Side-chain swaps in a minibinder for a Prevotella LTXXQ motif family protein

The target, an LTXXQ motif family protein from Prevotella (possibly a single domain of it): MLFFLFIAALTISAHEPQEEQKFSPEKFDAELHLFIINEAKLSPQEAAKFFPVYREMQNKQRGLYDRQRKLVTMTPNDESSCMKAIKERDDIDLEMKRIQKTYHERFLDLLPASKVYAVLKAEDKFYRHVFRRFNRNKPQFNWPQMQQQQRRGQQGNQK

The starting design, a 74-residue helical minibinder: MLRFFLRLLTEEFEKLLKKPGTTADDLIEAFRDVAPEVIERMDDDDDEDDEAIDEFLKALFYYVMDALREHEEK

Predicted starting complex, target first:
């Protein structure tokens, strides 16, 4: 039964016991980094080299998400504003891919390609796992009304 | 389609952040309103572009974290 204790220990060590906010921005990043380490099997030495560069990438991506957020709330209603919105959308998408390419190349300077690939897959997996946990069944929540949903892990709500 | 959900969520967050008395739980509830449809797309095993979903989730969590950060500044 050590496997259950191990999983629980990882979860507990990754976030603080409080009610207001389980995934503060700081704790979210810590959980992401731990998940990447475990999934890609990064050694302590590999992690020490990798994460400063990974955080650099995250900071640049944050700037683009700010631009994207402003874009998604626009309501262009004439030809000029529609053209500007289309160009900004394409510019953001291109720059995001350029950042990804730049930093993936830097990761390859630090880690074997197999581990870089595992890092990228772990990142995608993390966001899917957190989204499911965060919205449907928060494992640490024991709400009586949520009990009627207990079949969600296997719900026939399939399309 | 996914950009439509990002727009709706962003507009709701902006409204909530201007309202006195808004809590972090209010922001979380607005986020949860879009979750069922997103989860269905994630579970659909068709040739849905997995990269598009992954990119959407990254943007979504950035928006949620940015809203929570802004709420803390109040």

The site is mostly helical. The target offers an aromatic surface (Phe23, Phe28, Tyr127, Phe131, Phe134), a stretch from Tyr65 to Thr73, and charged residues such as Lys97 and Arg128. Nothing here is measured in a lab: the structures are computed, and each effect is judged from a model's assessment of the interface.

Each mutant is built on and compared with the current lead, initially the starting design. Swapped residues belong to the binder, and the partners they touch belong to the target.

1. What does D50W do? Asp50, in helix 3, forms a salt bridge and a backbone hydrogen bond with Arg128. Prediction: The mutant underperforms badly in silico and is set aside. The model cannot place it reliably, so its contacts are unknown. Losing the charge, adding a bulky ring, or both could be responsible.

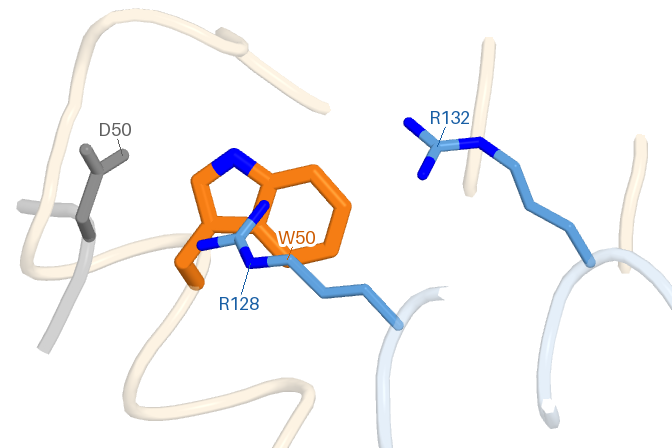
D50W laid onto the earlier design's pose near target Arg128 and Arg132, with the old side chain gray, the new one orange and target residues blue. The close-ups each come from a single predicted structure, whose polar contacts are dashed; only those that persist from model to model count as bonds in the text.

2. How do D54Q and F61Y fare together? Asp54 pairs with Arg128 but sits near the like-charged Asp124, while Phe61 nestles among Phe28, Tyr127, Val130 and Phe131. Prediction: Computed affinity is about the same, and the current lead stays. The binder repositions, Gln54 gives up both the salt bridge and the repulsion, and Tyr61 trades Val130 for Phe126. Gains and losses may cancel.

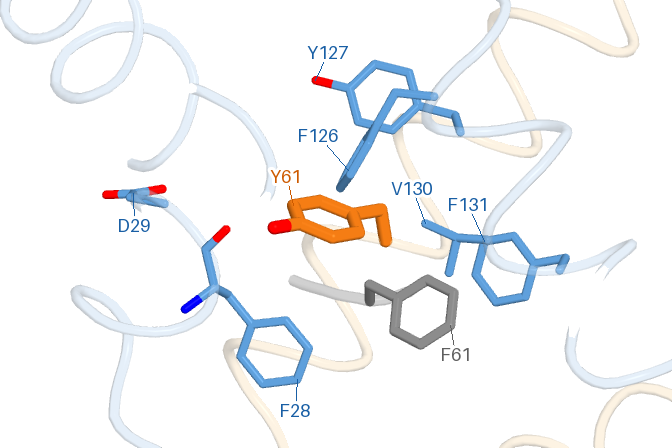
F61Y with target Phe28, Phe126, Tyr127, Val130 and Phe131.

3. What follows from reversing a charge with R3E? Arg3, in helix 1, forms a salt bridge with Asp93 close to the positive Arg89. Prediction: Modelled binding is essentially unchanged, so the swap is not kept. Glu3 pairs with Arg89 instead as the binder shifts. This mixed patch seems to offer a partner for either charge.

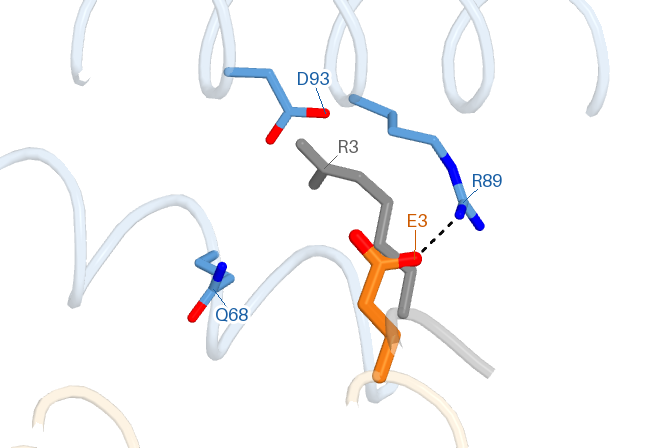
R3E near target Arg89 and Asp93.

4. How does L60W compare? Leu60 rests against Phe131. Prediction: The mutant performs on a par in silico and is not adopted. Trp60 also reaches Phe134, but the binder moves, its Phe61 leaves Phe131, and its Lys58 loses a salt bridge to Glu123. These losses may offset the larger ring's extra contact.

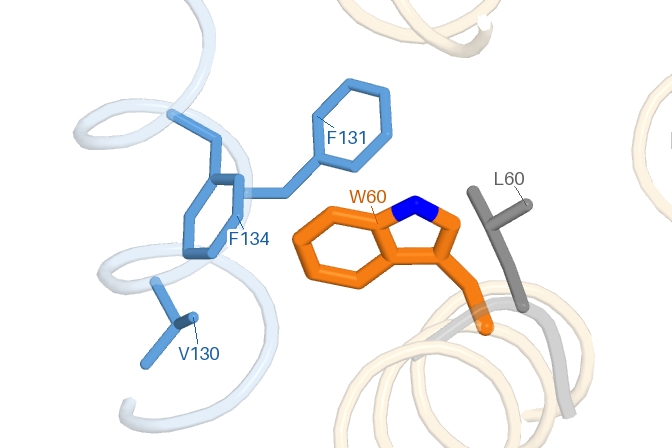
L60W beside target Val130, Phe131 and Phe134.

5. What happens with P36D? Pro36, in helix 2, has no consistent partner on the target. Prediction: The swap is predicted to improve binding greatly, and the mutant becomes the current lead. Asp36 only grazes Phe134 and Asn137, while the binder resettles and its Ile28 meets target Phe23. Such light contact hardly explains the gain. Removing proline may help the helix by restoring a backbone amide, and later models also show Asp36 pairing with target Arg136.

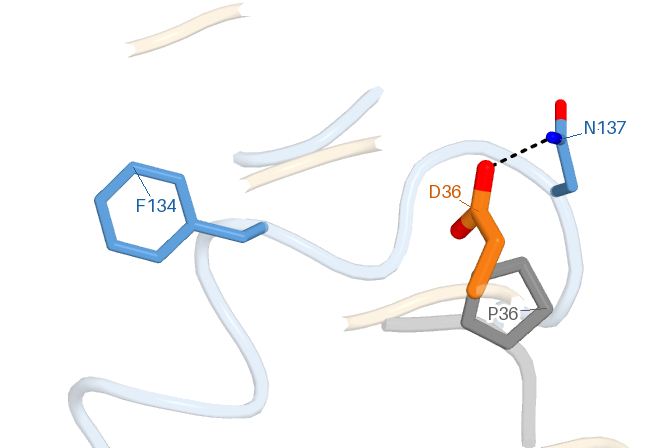
P36D near target Phe134 and Asn137, with the old binder laid onto the new pose.

6. What is the effect of A59T? Ala59, in helix 3, lies against Tyr65. Prediction: Predicted affinity is lower, and alanine stays. Thr59 touches the same tyrosine, while binder Glu29 loses its salt bridge to target Arg136. A branched, polar side chain may fit this spot less well, and threonine is also a poorer helix former.

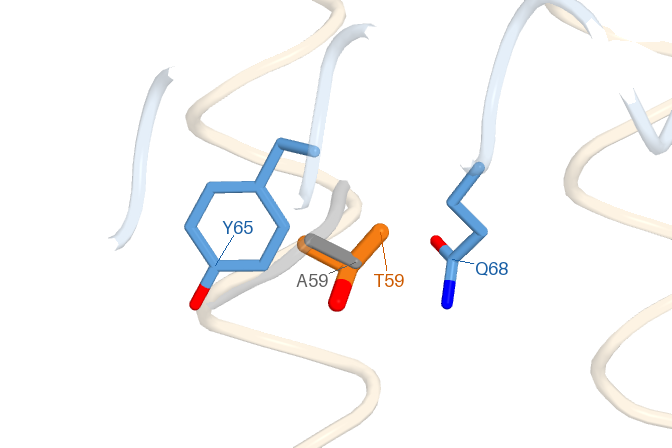
A59T beside target Tyr65 and Gln68.

7. Does the change of shape in L57I matter? Leu57 contacts Tyr127, Arg128 and Phe131. Prediction: The mutant outperforms the current lead in silico and replaces it, carrying Asp36 and Ile57 forward. Ile57 keeps both aromatic partners and lets go of Arg128. Its shape may suit the rings better, though no added contact accounts for the gain.

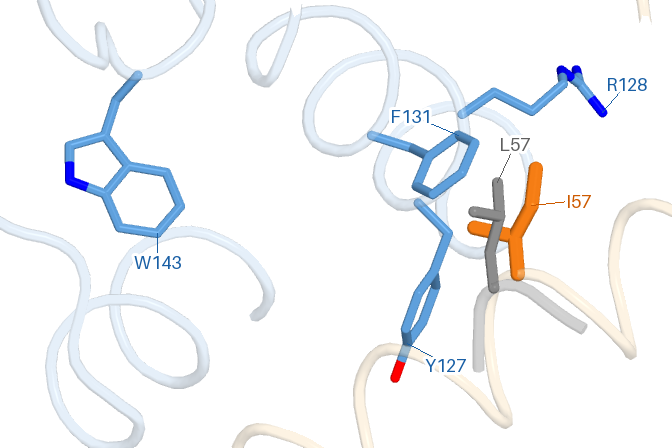
L57I among target Tyr127, Arg128, Phe131 and Trp143.

8. What comes of R69A? The binder's Arg69 leans on Pro25 and lies near the like-charged Arg62. Prediction: The swap is predicted to destabilize the complex and is dropped. Ala69 makes no lasting contact, which suggests that covering Pro25 is worth more than relieving the repulsion.

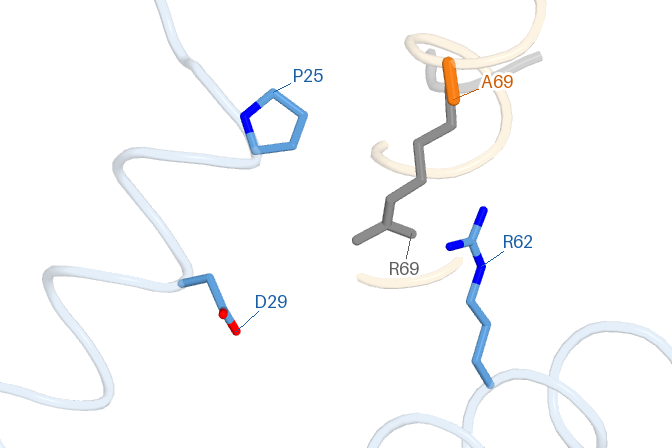
R69A near target Pro25, Asp29 and Arg62.

9. How do T10I and D54E perform as a pair? Thr10 touches the target's Arg69 and Thr73, and Asp54 bridges to Arg128 beside Asp124. Prediction: Predicted affinity is much lower, so neither is kept. Ile10 adds Val72 to its partners, and Glu54 retains the salt bridge while pressing against Asp124. Crowding of like charges could contribute, but the contacts do not readily explain so large a drop, and neither swap is tested alone.

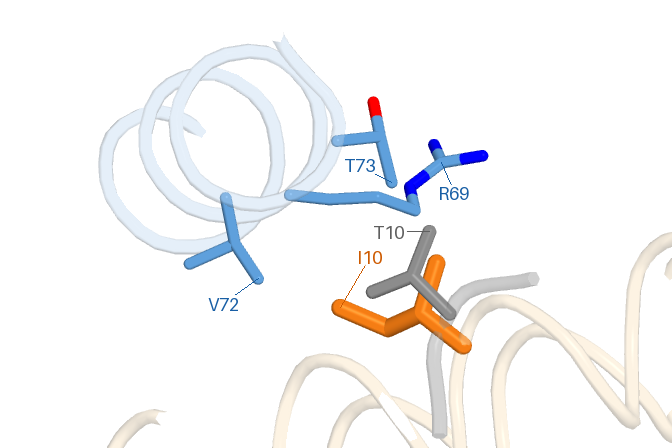
T10I beside target Arg69, Val72 and Thr73.

10. What does L68E bring? Leu68, late in helix 3, covers Phe23 and Pro25. Prediction: The swap is predicted to impair binding severely, and leucine is retained. Glu68 holds only Pro25, the binder shifts, and its Arg7 and Thr10 lose contact with target Val72 and Thr73. A carboxylate is probably a poor match for this nonpolar patch.

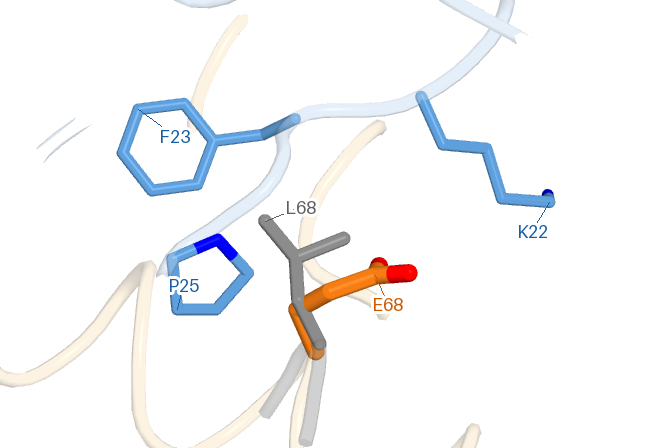
L68E near target Lys22, Phe23 and Pro25.

11. How does A59Y turn out? Ala59 presents just a methyl group to Tyr65. Prediction: The mutant falls far behind the current lead in silico and is discarded. Tyr59 reaches Gln68 as well, but binder Glu51 and Glu55 lose their salt bridges to Lys97, and binder Tyr63 loses its hydrogen bond to Gln68. Taken with the threonine result, this suggests little spare room at position 59.

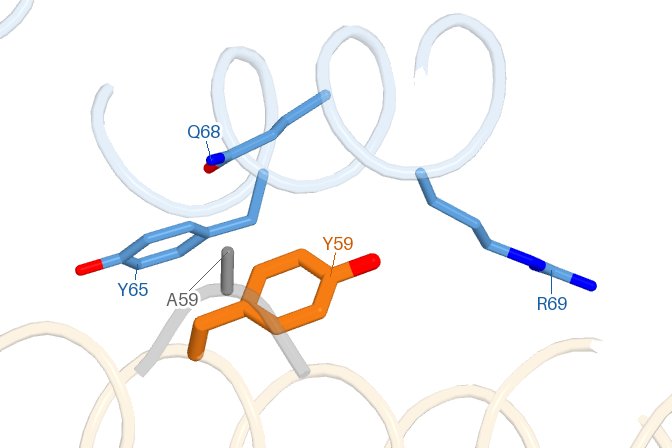
A59Y with target Tyr65, Gln68 and Arg69.

12. What about E55R with Y63K? Glu55 pairs with Lys97, while Tyr63 lies against Tyr65 and Arg69 and hydrogen-bonds to Gln68 and the Arg69 backbone. Prediction: Computed affinity drops sharply, and both swaps are rejected. No trustworthy bound structure emerges. Each swap puts a positive charge near a positive target residue, a plausible cause, but their shares cannot be separated.

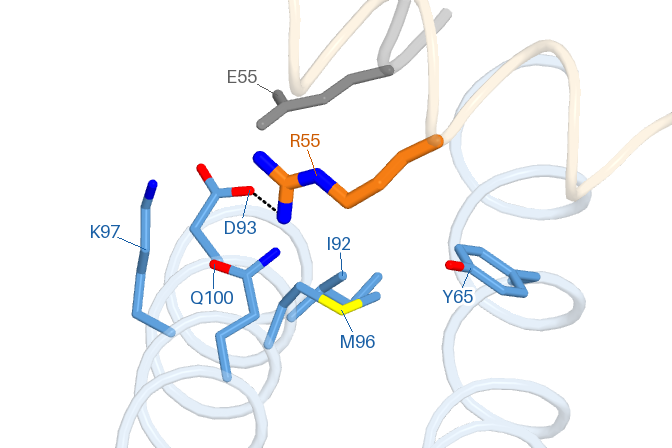
E55R near target Asp93, Lys97 and Gln100.

13. Where do D36R and Y62W leave the design? Asp36 now holds Arg136 through a salt bridge and a hydrogen bond to its backbone. Tyr62 touches Arg62 and Tyr65 and hydrogen-bonds to Gln61. Prediction: The pair is predicted to weaken the complex, so the current lead stands. Arg36 finds no regular partner, binder Asp33 also loses Arg136, and Trp62 keeps its packing without the hydrogen bond. Repulsion from Arg136 is plausible, though either swap could be responsible.

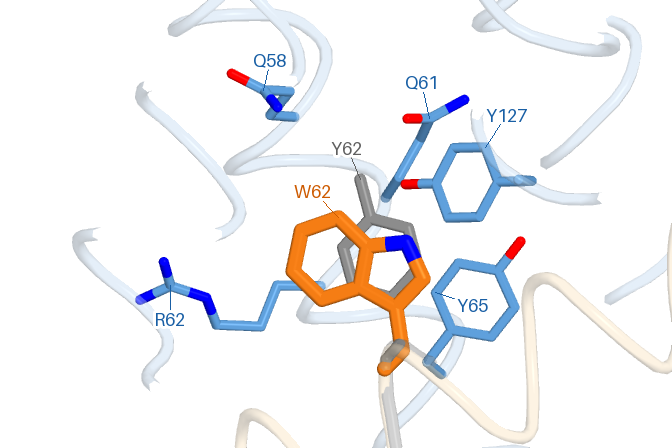
Y62W among target Gln61, Arg62 and Tyr65.

14. What results from F61E? Phe61 is now surrounded by Phe23, Phe28, Tyr127, Val130, Phe131 and Phe134. Prediction: Modelled affinity is far lower, and phenylalanine stays. The mutant cannot be positioned with any certainty. The swap probably removes a central anchor and asks a hydrophobic pocket to bury a charge.

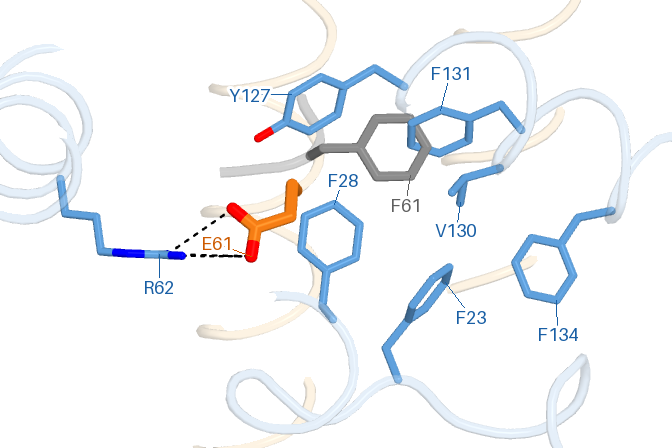
F61E with target Phe23, Phe28, Tyr127, Val130, Phe131 and Phe134.

15. What does V64I do? Val64 touches Phe23. Prediction: The mutant is about level with the current lead in silico and is not carried forward. Ile64 meets the same ring, and its extra carbon seems to add little.

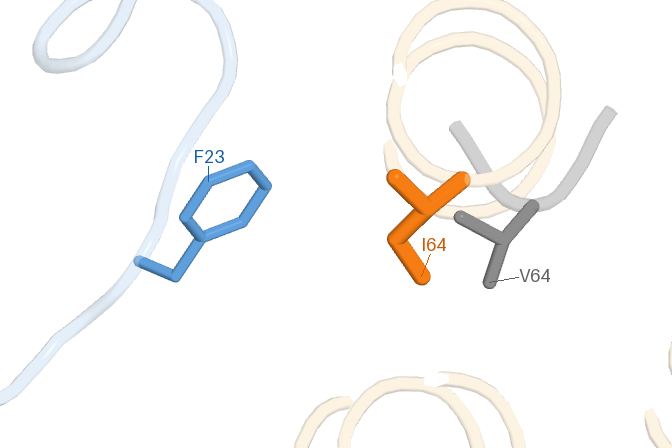
V64I beside target Phe23.

16. How do A35V and M65L act together? Ala35 touches Phe131, and Met65 contacts Phe23, Pro25 and Phe28. Prediction: Predicted affinity is higher, and both swaps enter the current lead. Val35 extends to Phe134 and Asn135, Leu65 keeps methionine's partners, and binder Arg32 gains a hydrogen bond to the Phe134 backbone. Fuller packing may help, although neither swap can be credited alone.

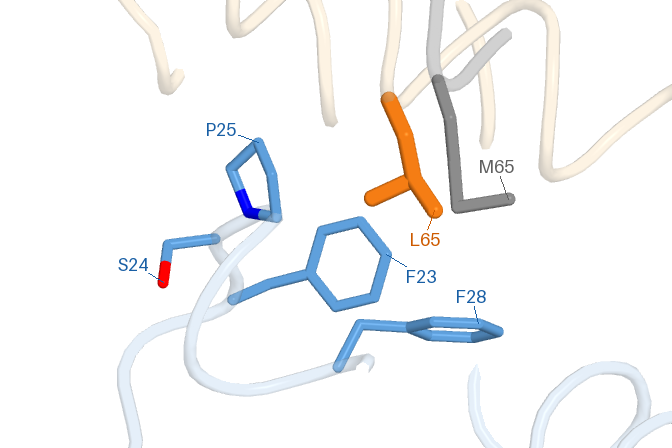
M65L among target Phe23, Pro25 and Phe28.

The best design combines A35V, P36D, L57I and M65L, and it far outperforms the start in silico, with a confidently modelled interface.

Its sequence: MLRFFLRLLTEEFEKLLKKPGTTADDLIEAFRDVVDEVIERMDDDDDEDDEAIDEFIKALFYYVLDALREHEEK

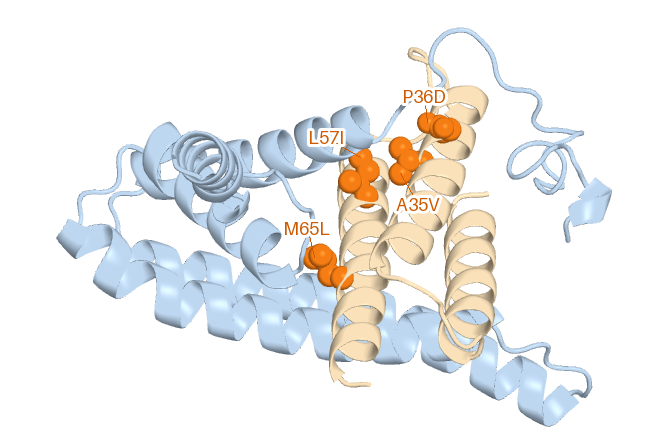
The whole final complex, with the target pale blue, the binder pale orange and the side chains that differ from the start as orange spheres.

What does this target want from a binder? The predictions favor a hydrophobic center, with an aromatic ring at binder position 61 and aliphatic side chains at 35, 57, 65 and 68 against the target's aromatic surface. They favor a small alanine at 59, a long side chain such as arginine at 69 to cover target Pro25, and aspartate rather than proline at 36, near target Arg136. Acidic residues at 51 and 55 for target Lys97, and tyrosines at 62 and 63, are worth keeping, though the evidence is indirect or comes from paired swaps. Positions 3, 60 and 64 tolerate the alternatives tried.

The predictions argue against acidic side chains at 61 and 68, larger ones at 59, and tryptophan at 50. Less certainly, they discourage positive charges at 36, 55 and 63, and the combination of Ile10 with Glu54.